Designing a minibinder against a DUF4183 protein

The target was a DUF4183 domain-containing protein, possibly just one domain of it. Its site combined a loop near the N-terminus, a strand in the middle of the chain, and the C-terminal residue. All structures and binding outcomes here were computed predictions, not measurements.

The target sequence: MAIIKPFLASRRFAATLSAGTGTGAAFAVAATSFTNDTGAAATAFPSSFAYYNLYINGVLQTGDTSTITTTNVTIPGGDALDGATPILIEFVIT

The starting binder, with 63 residues and three helices: SNPNLERAESITSKEDALEFMLQLMPIMARVMSALVNQTPKRREKEREKFGRIFAVLEKKILQ

The binder's first two helices gathered around the target's loop from Ile4 to Leu8, while the end of helix 2, the following loop and helix 3 met target Phe49, Ala50 and Tyr51. Each step edited the parent sequence, meaning the best binder so far.

The first step was Arg30→Lys/Ala34→Leu. Arg30, in helix 2, grazed target Tyr51, and loop residue Ala34 rested against it. The calculation disfavored the pair. Both replacements kept those contacts, but binder Glu46 left target Ala50, perhaps because the larger leucine shifted the fit.

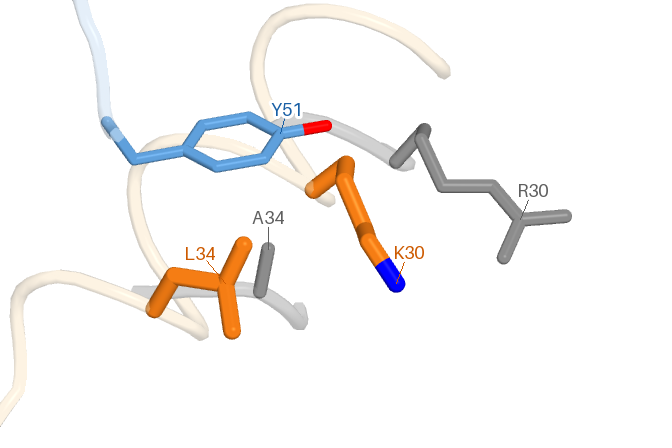
Ala34→Leu/Arg30→Lys near target Tyr51, with old side chains gray, new ones orange and target residues blue. In every panel, a dashed line is a polar contact in that particular model; only those that persist from model to model count as bonds in the text.

Next came Asp16→Tyr/Ala34→Phe. Asp16, in helix 2, brushed target Met1 and Ala2, while Ala34 lay against target Tyr51. This was expected to hurt badly. No reliable binding arrangement emerged; crowding at position 34 was plausible, but neither edit was tested alone.

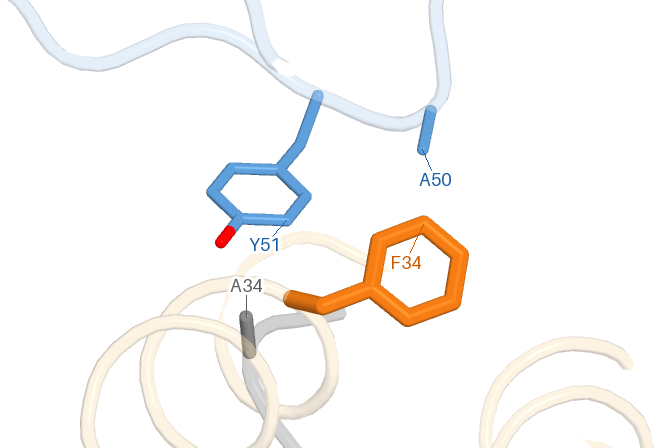
Ala34→Phe beside target Ala50 and Tyr51.

Glu46→Gly removed a helix 3 side chain that leaned on target Ala50. The edit was disfavored. Glycine made no lasting contact, and hydrogen bonds gained elsewhere to target Ser48 and Thr94 did not compensate. It probably cost both packing and helix stability.

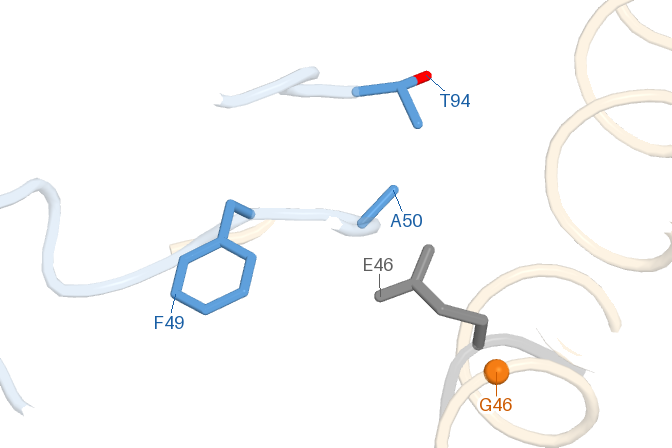
Glu46→Gly with target Phe49, Ala50 and Thr94.

Ser10→Arg/Gly51→Ala changed a helix 1 serine that grazed target Ile4 and a helix 3 glycine with no regular partner. The calculation favored it, and both edits entered the parent sequence. Their own contacts were unchanged, but binder Arg42 gained a hydrogen bond to target Ala50's backbone as binder Lys49 lost one to target Thr94. Alanine may have steadied the helix, though the credit could not be assigned.

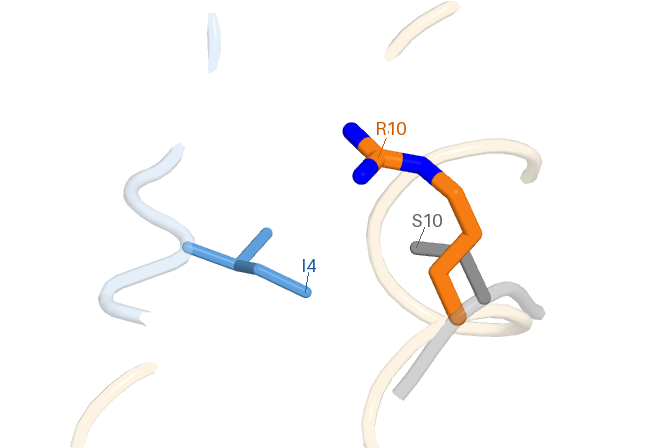
Ser10→Arg beside target Ile4.

Asp16→Glu/Ile27→Val altered helix 2, where Asp16 skimmed the target's first two residues and Ile27 met target Leu8. The pair was expected to hurt. Glutamate remained peripheral and valine still reached Leu8, but binder Arg42 lost its hydrogen bond to target Phe49. The local contacts offered no clear explanation.

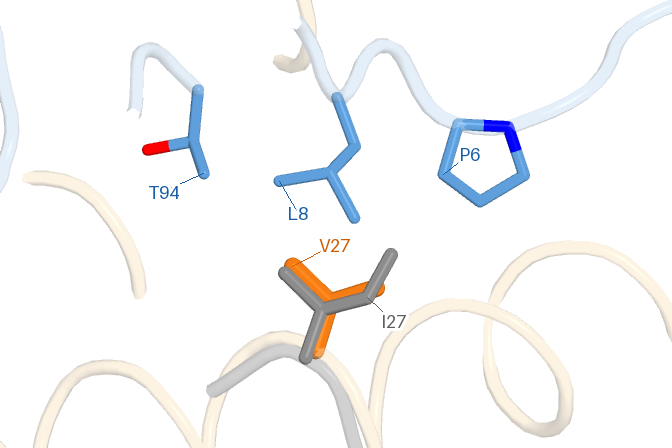
Ile27→Val among target Pro6, Leu8 and Thr94.

In the binder's loop came Ala34→Pro/Val36→Ala. Ala34 touched target Tyr51, whereas Val36 had no consistent contact. This was expected to help, and both edits were carried forward. Proline gave up the contact, but binder Ala36 and Val31 now met Tyr51, and binder Asn37 formed hydrogen bonds with target Tyr52, including one between backbones. Binder Arg42 lost its bond to target Ala50. Together, the edits seemingly reshaped the loop to lie along the target's strand.

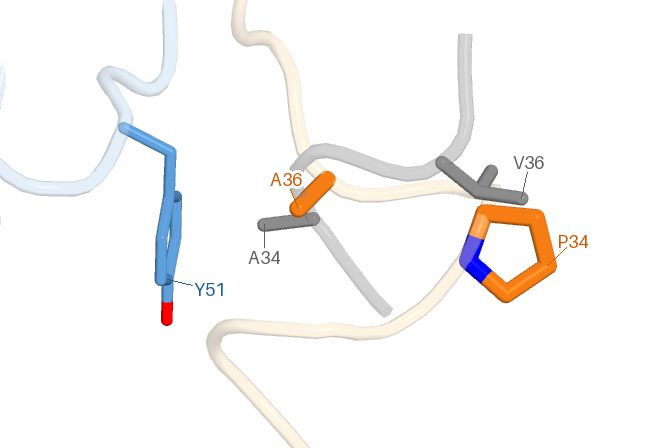
Ala34→Pro/Val36→Ala near target Tyr51.

Asn4→Trp/Gln38→Asn followed. Asn4, in helix 1, nestled against target Pro6 and Phe7 and hydrogen-bonded to Phe7's backbone; loop residue Gln38 touched target Tyr51. The calculation strongly disfavored the pair. Tryptophan additionally reached target Leu8 and Thr94, and Asn38 bonded to target Ala50's backbone. However, binder Pro3 lost its packing and binder Arg7 left target Ile4, suggesting that the bulky ring displaced helix 1.

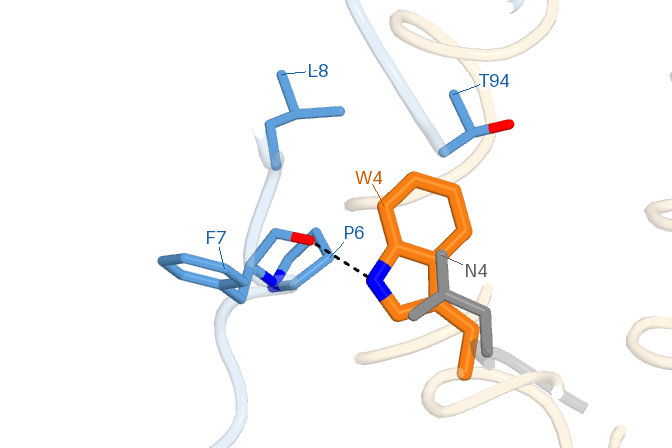
Asn4→Trp with target Pro6, Phe7, Leu8 and Thr94.

Glu46→Met replaced a glutamate that by now both touched target Ala50 and hydrogen-bonded to target Thr94. The edit was favored and joined the parent sequence. Methionine kept only the Ala50 contact, while binder Asn4 and Ile27 engaged Thr94 and binder Pro3 and Lys49 released it. An uncharged, helix-friendly side chain probably suited the target's nonpolar alanine better.

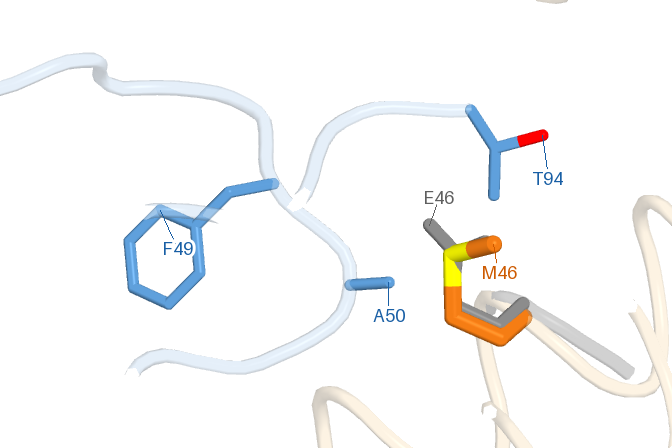
Glu46→Met near target Phe49, Ala50 and Thr94.

Then came Arg7→Gly/Leu24→Glu. Arg7, in helix 1, lay across target Ile4 and Phe7 and bonded to target Lys5's backbone; Leu24, in helix 2, covered target Pro6. This was expected to hurt greatly. The binder could not be placed reliably, perhaps because it lost arginine's contacts while bringing a charge against a nonpolar ring.

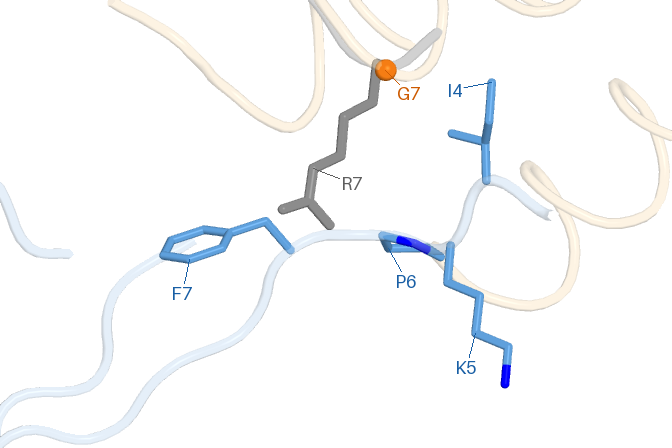
Arg7→Gly alongside target Ile4 through Phe7.

Ala36→Asn/Gln38→Thr changed two loop residues touching target Tyr51, with Gln38 also bonded to target Ala50's backbone. The calculation was essentially indifferent, so the parent sequence stayed. Both replacements preserved those contacts, suggesting some freedom of side chain here.

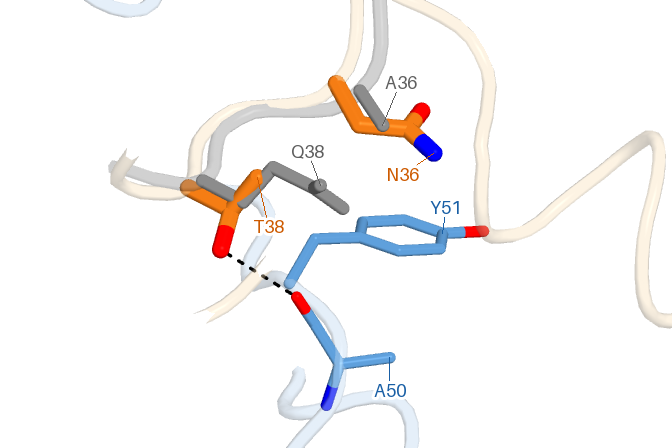
Gln38→Thr/Ala36→Asn beside target Ala50 and Tyr51.

In Pro3→Phe/Asp16→Asn, the helix 1 proline had rested on target Phe7 and the aspartate had grazed target Met1. The pair was disfavored. Phenylalanine still met Phe7 and asparagine stayed marginal, while binder Gln38 slipped off target Tyr51. These contacts left the cause unclear.

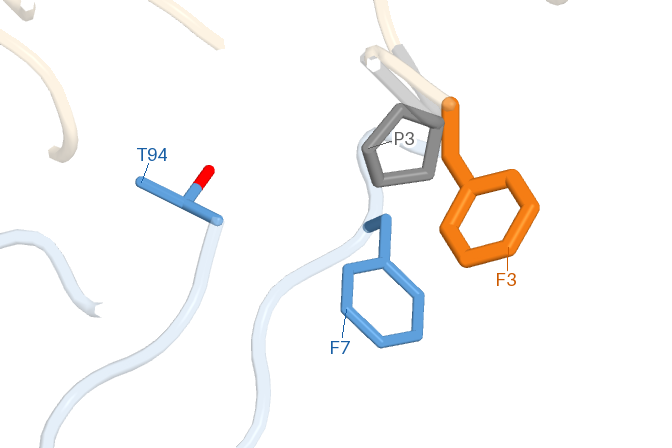
Pro3→Phe near target Phe7 and Thr94.

Asn4→Ala/Gln23→Phe changed two residues against target Pro6, in helices 1 and 2. Asn4 also hydrogen-bonded to target Phe7 and Thr94. The calculation heavily disfavored this step. It produced no dependable complex, which could reflect lost hydrogen bonds, crowding around Pro6, or both.

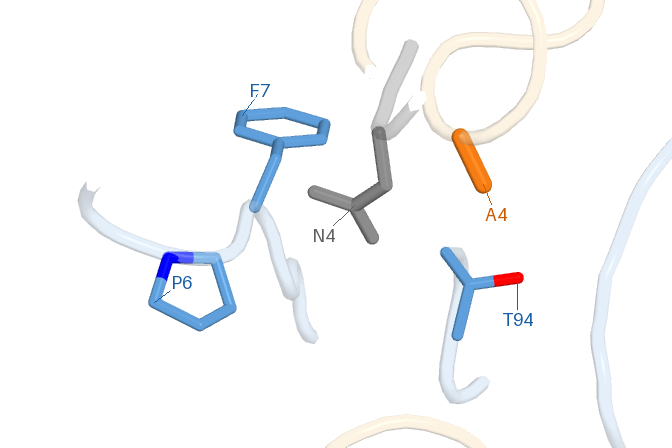
Asn4→Ala with target Pro6, Phe7 and Thr94.

Next was Arg10→Met/Arg42→Pro. Arg10 brushed target Ile4, while Arg42, in helix 3, lay on target Phe49 and Ala50 and bonded to Phe49's backbone. The edits were expected to hurt severely. Methionine settled against Ile4, but proline made no stable contact, and the binder's loop lost its backbone pairing with target Tyr52. Proline, lacking a backbone amide hydrogen, may also have disturbed the helix.

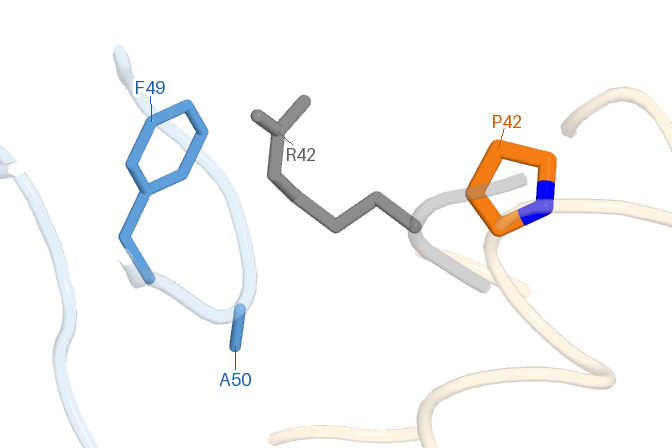
Arg42→Pro beside target Phe49 and Ala50.

Arg7→Tyr/Asn37→Lys replaced the arginine spanning target Ile4, Lys5 and Phe7, and the loop asparagine against target Tyr52 and Gly63. The combination was strongly disfavored. Tyrosine retained only Ile4, and lysine only Gly63. Both positions lost hydrogen bonds to the target's backbone, which probably loosened both parts of the interface.

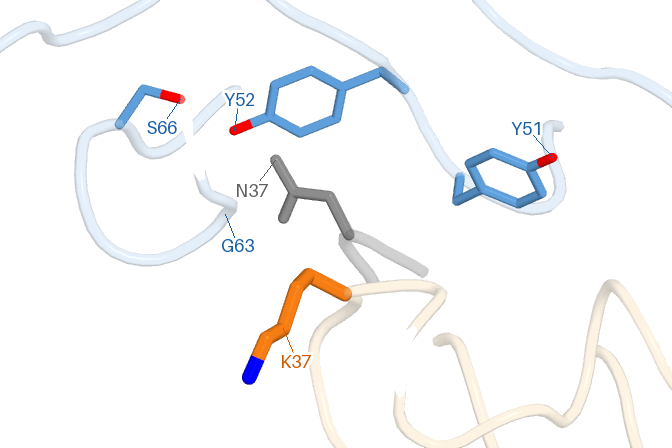
Asn37→Lys with target Tyr51, Tyr52, Gly63 and Ser66.

Arg42→Pro was then tried alone, replacing the arginine on target Phe49 and Ala50. It was expected to hurt greatly. No trustworthy placement emerged, so proline sufficed for a large predicted loss, presumably through missing contacts or a distorted helix.

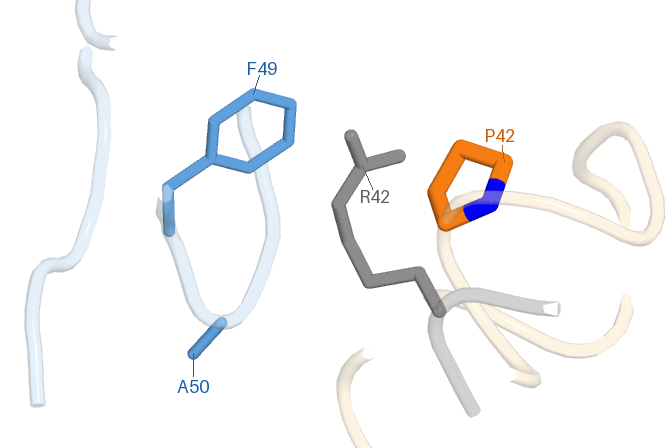
Arg42→Pro near target Phe49 and Ala50.

In Ile27→Gln/Asn37→Ser, the isoleucine had touched target Leu8 and Thr94, and the asparagine target Tyr52 and Gly63. The calculation disfavored the pair. Yet glutamine made hydrogen bonds to target Phe7 and Thr94, and serine kept the backbone pairing while adding bonds to Tyr52 and Gly63. The new bonds may not have repaid the cost of taking polar groups out of water.

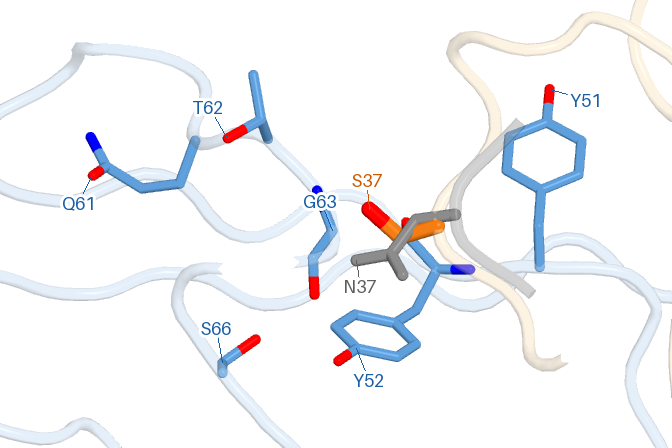
Asn37→Ser amid target residues including Tyr52 and Gly63.

Asn4→Arg/Phe50→Tyr changed the asparagine bonded to target Phe7 and Thr94, and a helix 3 phenylalanine that skimmed Thr94. This was expected to hurt badly. No convincing complex formed. Arginine may have been unable to reproduce asparagine's compact fit, although the tyrosine could have contributed.

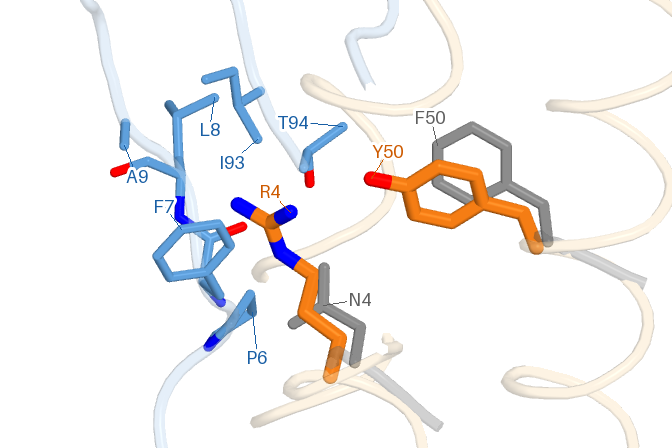
Asn4→Arg/Phe50→Tyr near target Pro6 through Ala9, Ile93 and Thr94.

Phe20→His/Asn37→Phe altered a helix 2 ring covering target Ile4, Lys5 and Pro6, and the asparagine paired with target Tyr52. The calculation sharply disfavored it. Histidine kept the packing and added a bond to Ile4's backbone, but Phe37 merely grazed target Gly63. Losing Tyr52 probably mattered, as might the greater polarity at binder position 20.

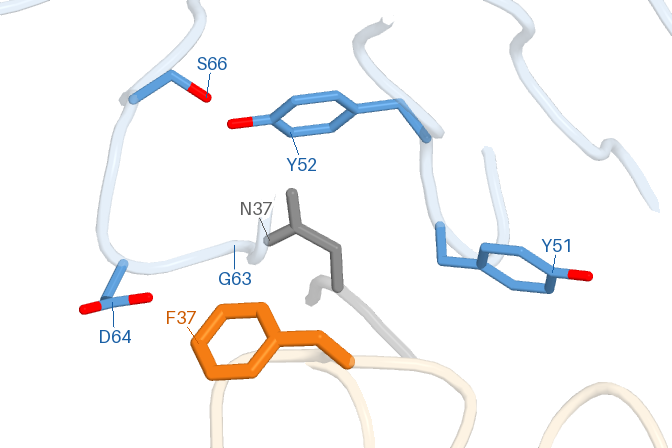
Asn37→Phe amid target residues including Tyr52 and Gly63.

Asn37→Tyr changed only the asparagine against target Tyr52 and Gly63. The edit was expected to hurt. Tyrosine retained Gly63 but lost Tyr52, and binder Val31 left target Tyr51. A large side chain apparently kept the two backbones from pairing.

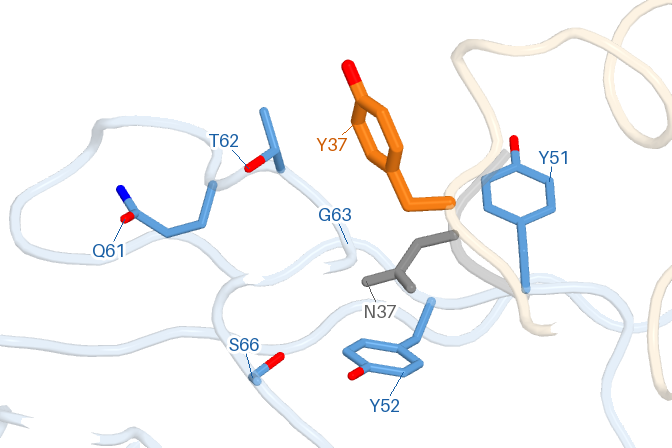
Asn37→Tyr with target residues including Tyr51, Tyr52 and Gly63.

The best design therefore carried Ser10→Arg/Ala34→Pro/Val36→Ala/Glu46→Met/Gly51→Ala. It was strongly favored over the start, with a confidently predicted interface.

Its sequence: SNPNLERAERITSKEDALEFMLQLMPIMARVMSPLANQTPKRREKMREKFARIFAVLEKKILQ

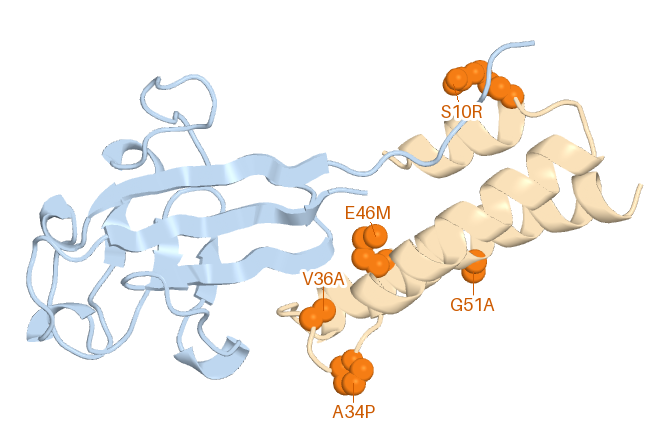
The final complex, with the target pale blue, the binder pale orange and side chains differing from the start as orange spheres.

So what did this target want? At its N-terminal loop, the predictions favored nonpolar packing combined with hydrogen bonds to the backbone. The binder supplied the bonds through compact Asn4 and long Arg7, and further packing through Gln23 and hydrophobic Phe20, Leu24 and Ile27, although these positions were only tested in paired edits.

Along the target's strand, the predictions favored a binder loop with Pro34 and Ala36 together, a small polar residue at 37, best asparagine, to pair with target Tyr52, and Arg42 and nonpolar Met46 by target Phe49 and Ala50. Binder positions 36 and 38 tolerated modest polar replacements. The things to avoid, by these predictions, were proline at 42, glycine at 46, bulk at 37 and probably at 4 and 34, and trading nonpolar side chains for polar ones merely to add hydrogen bonds.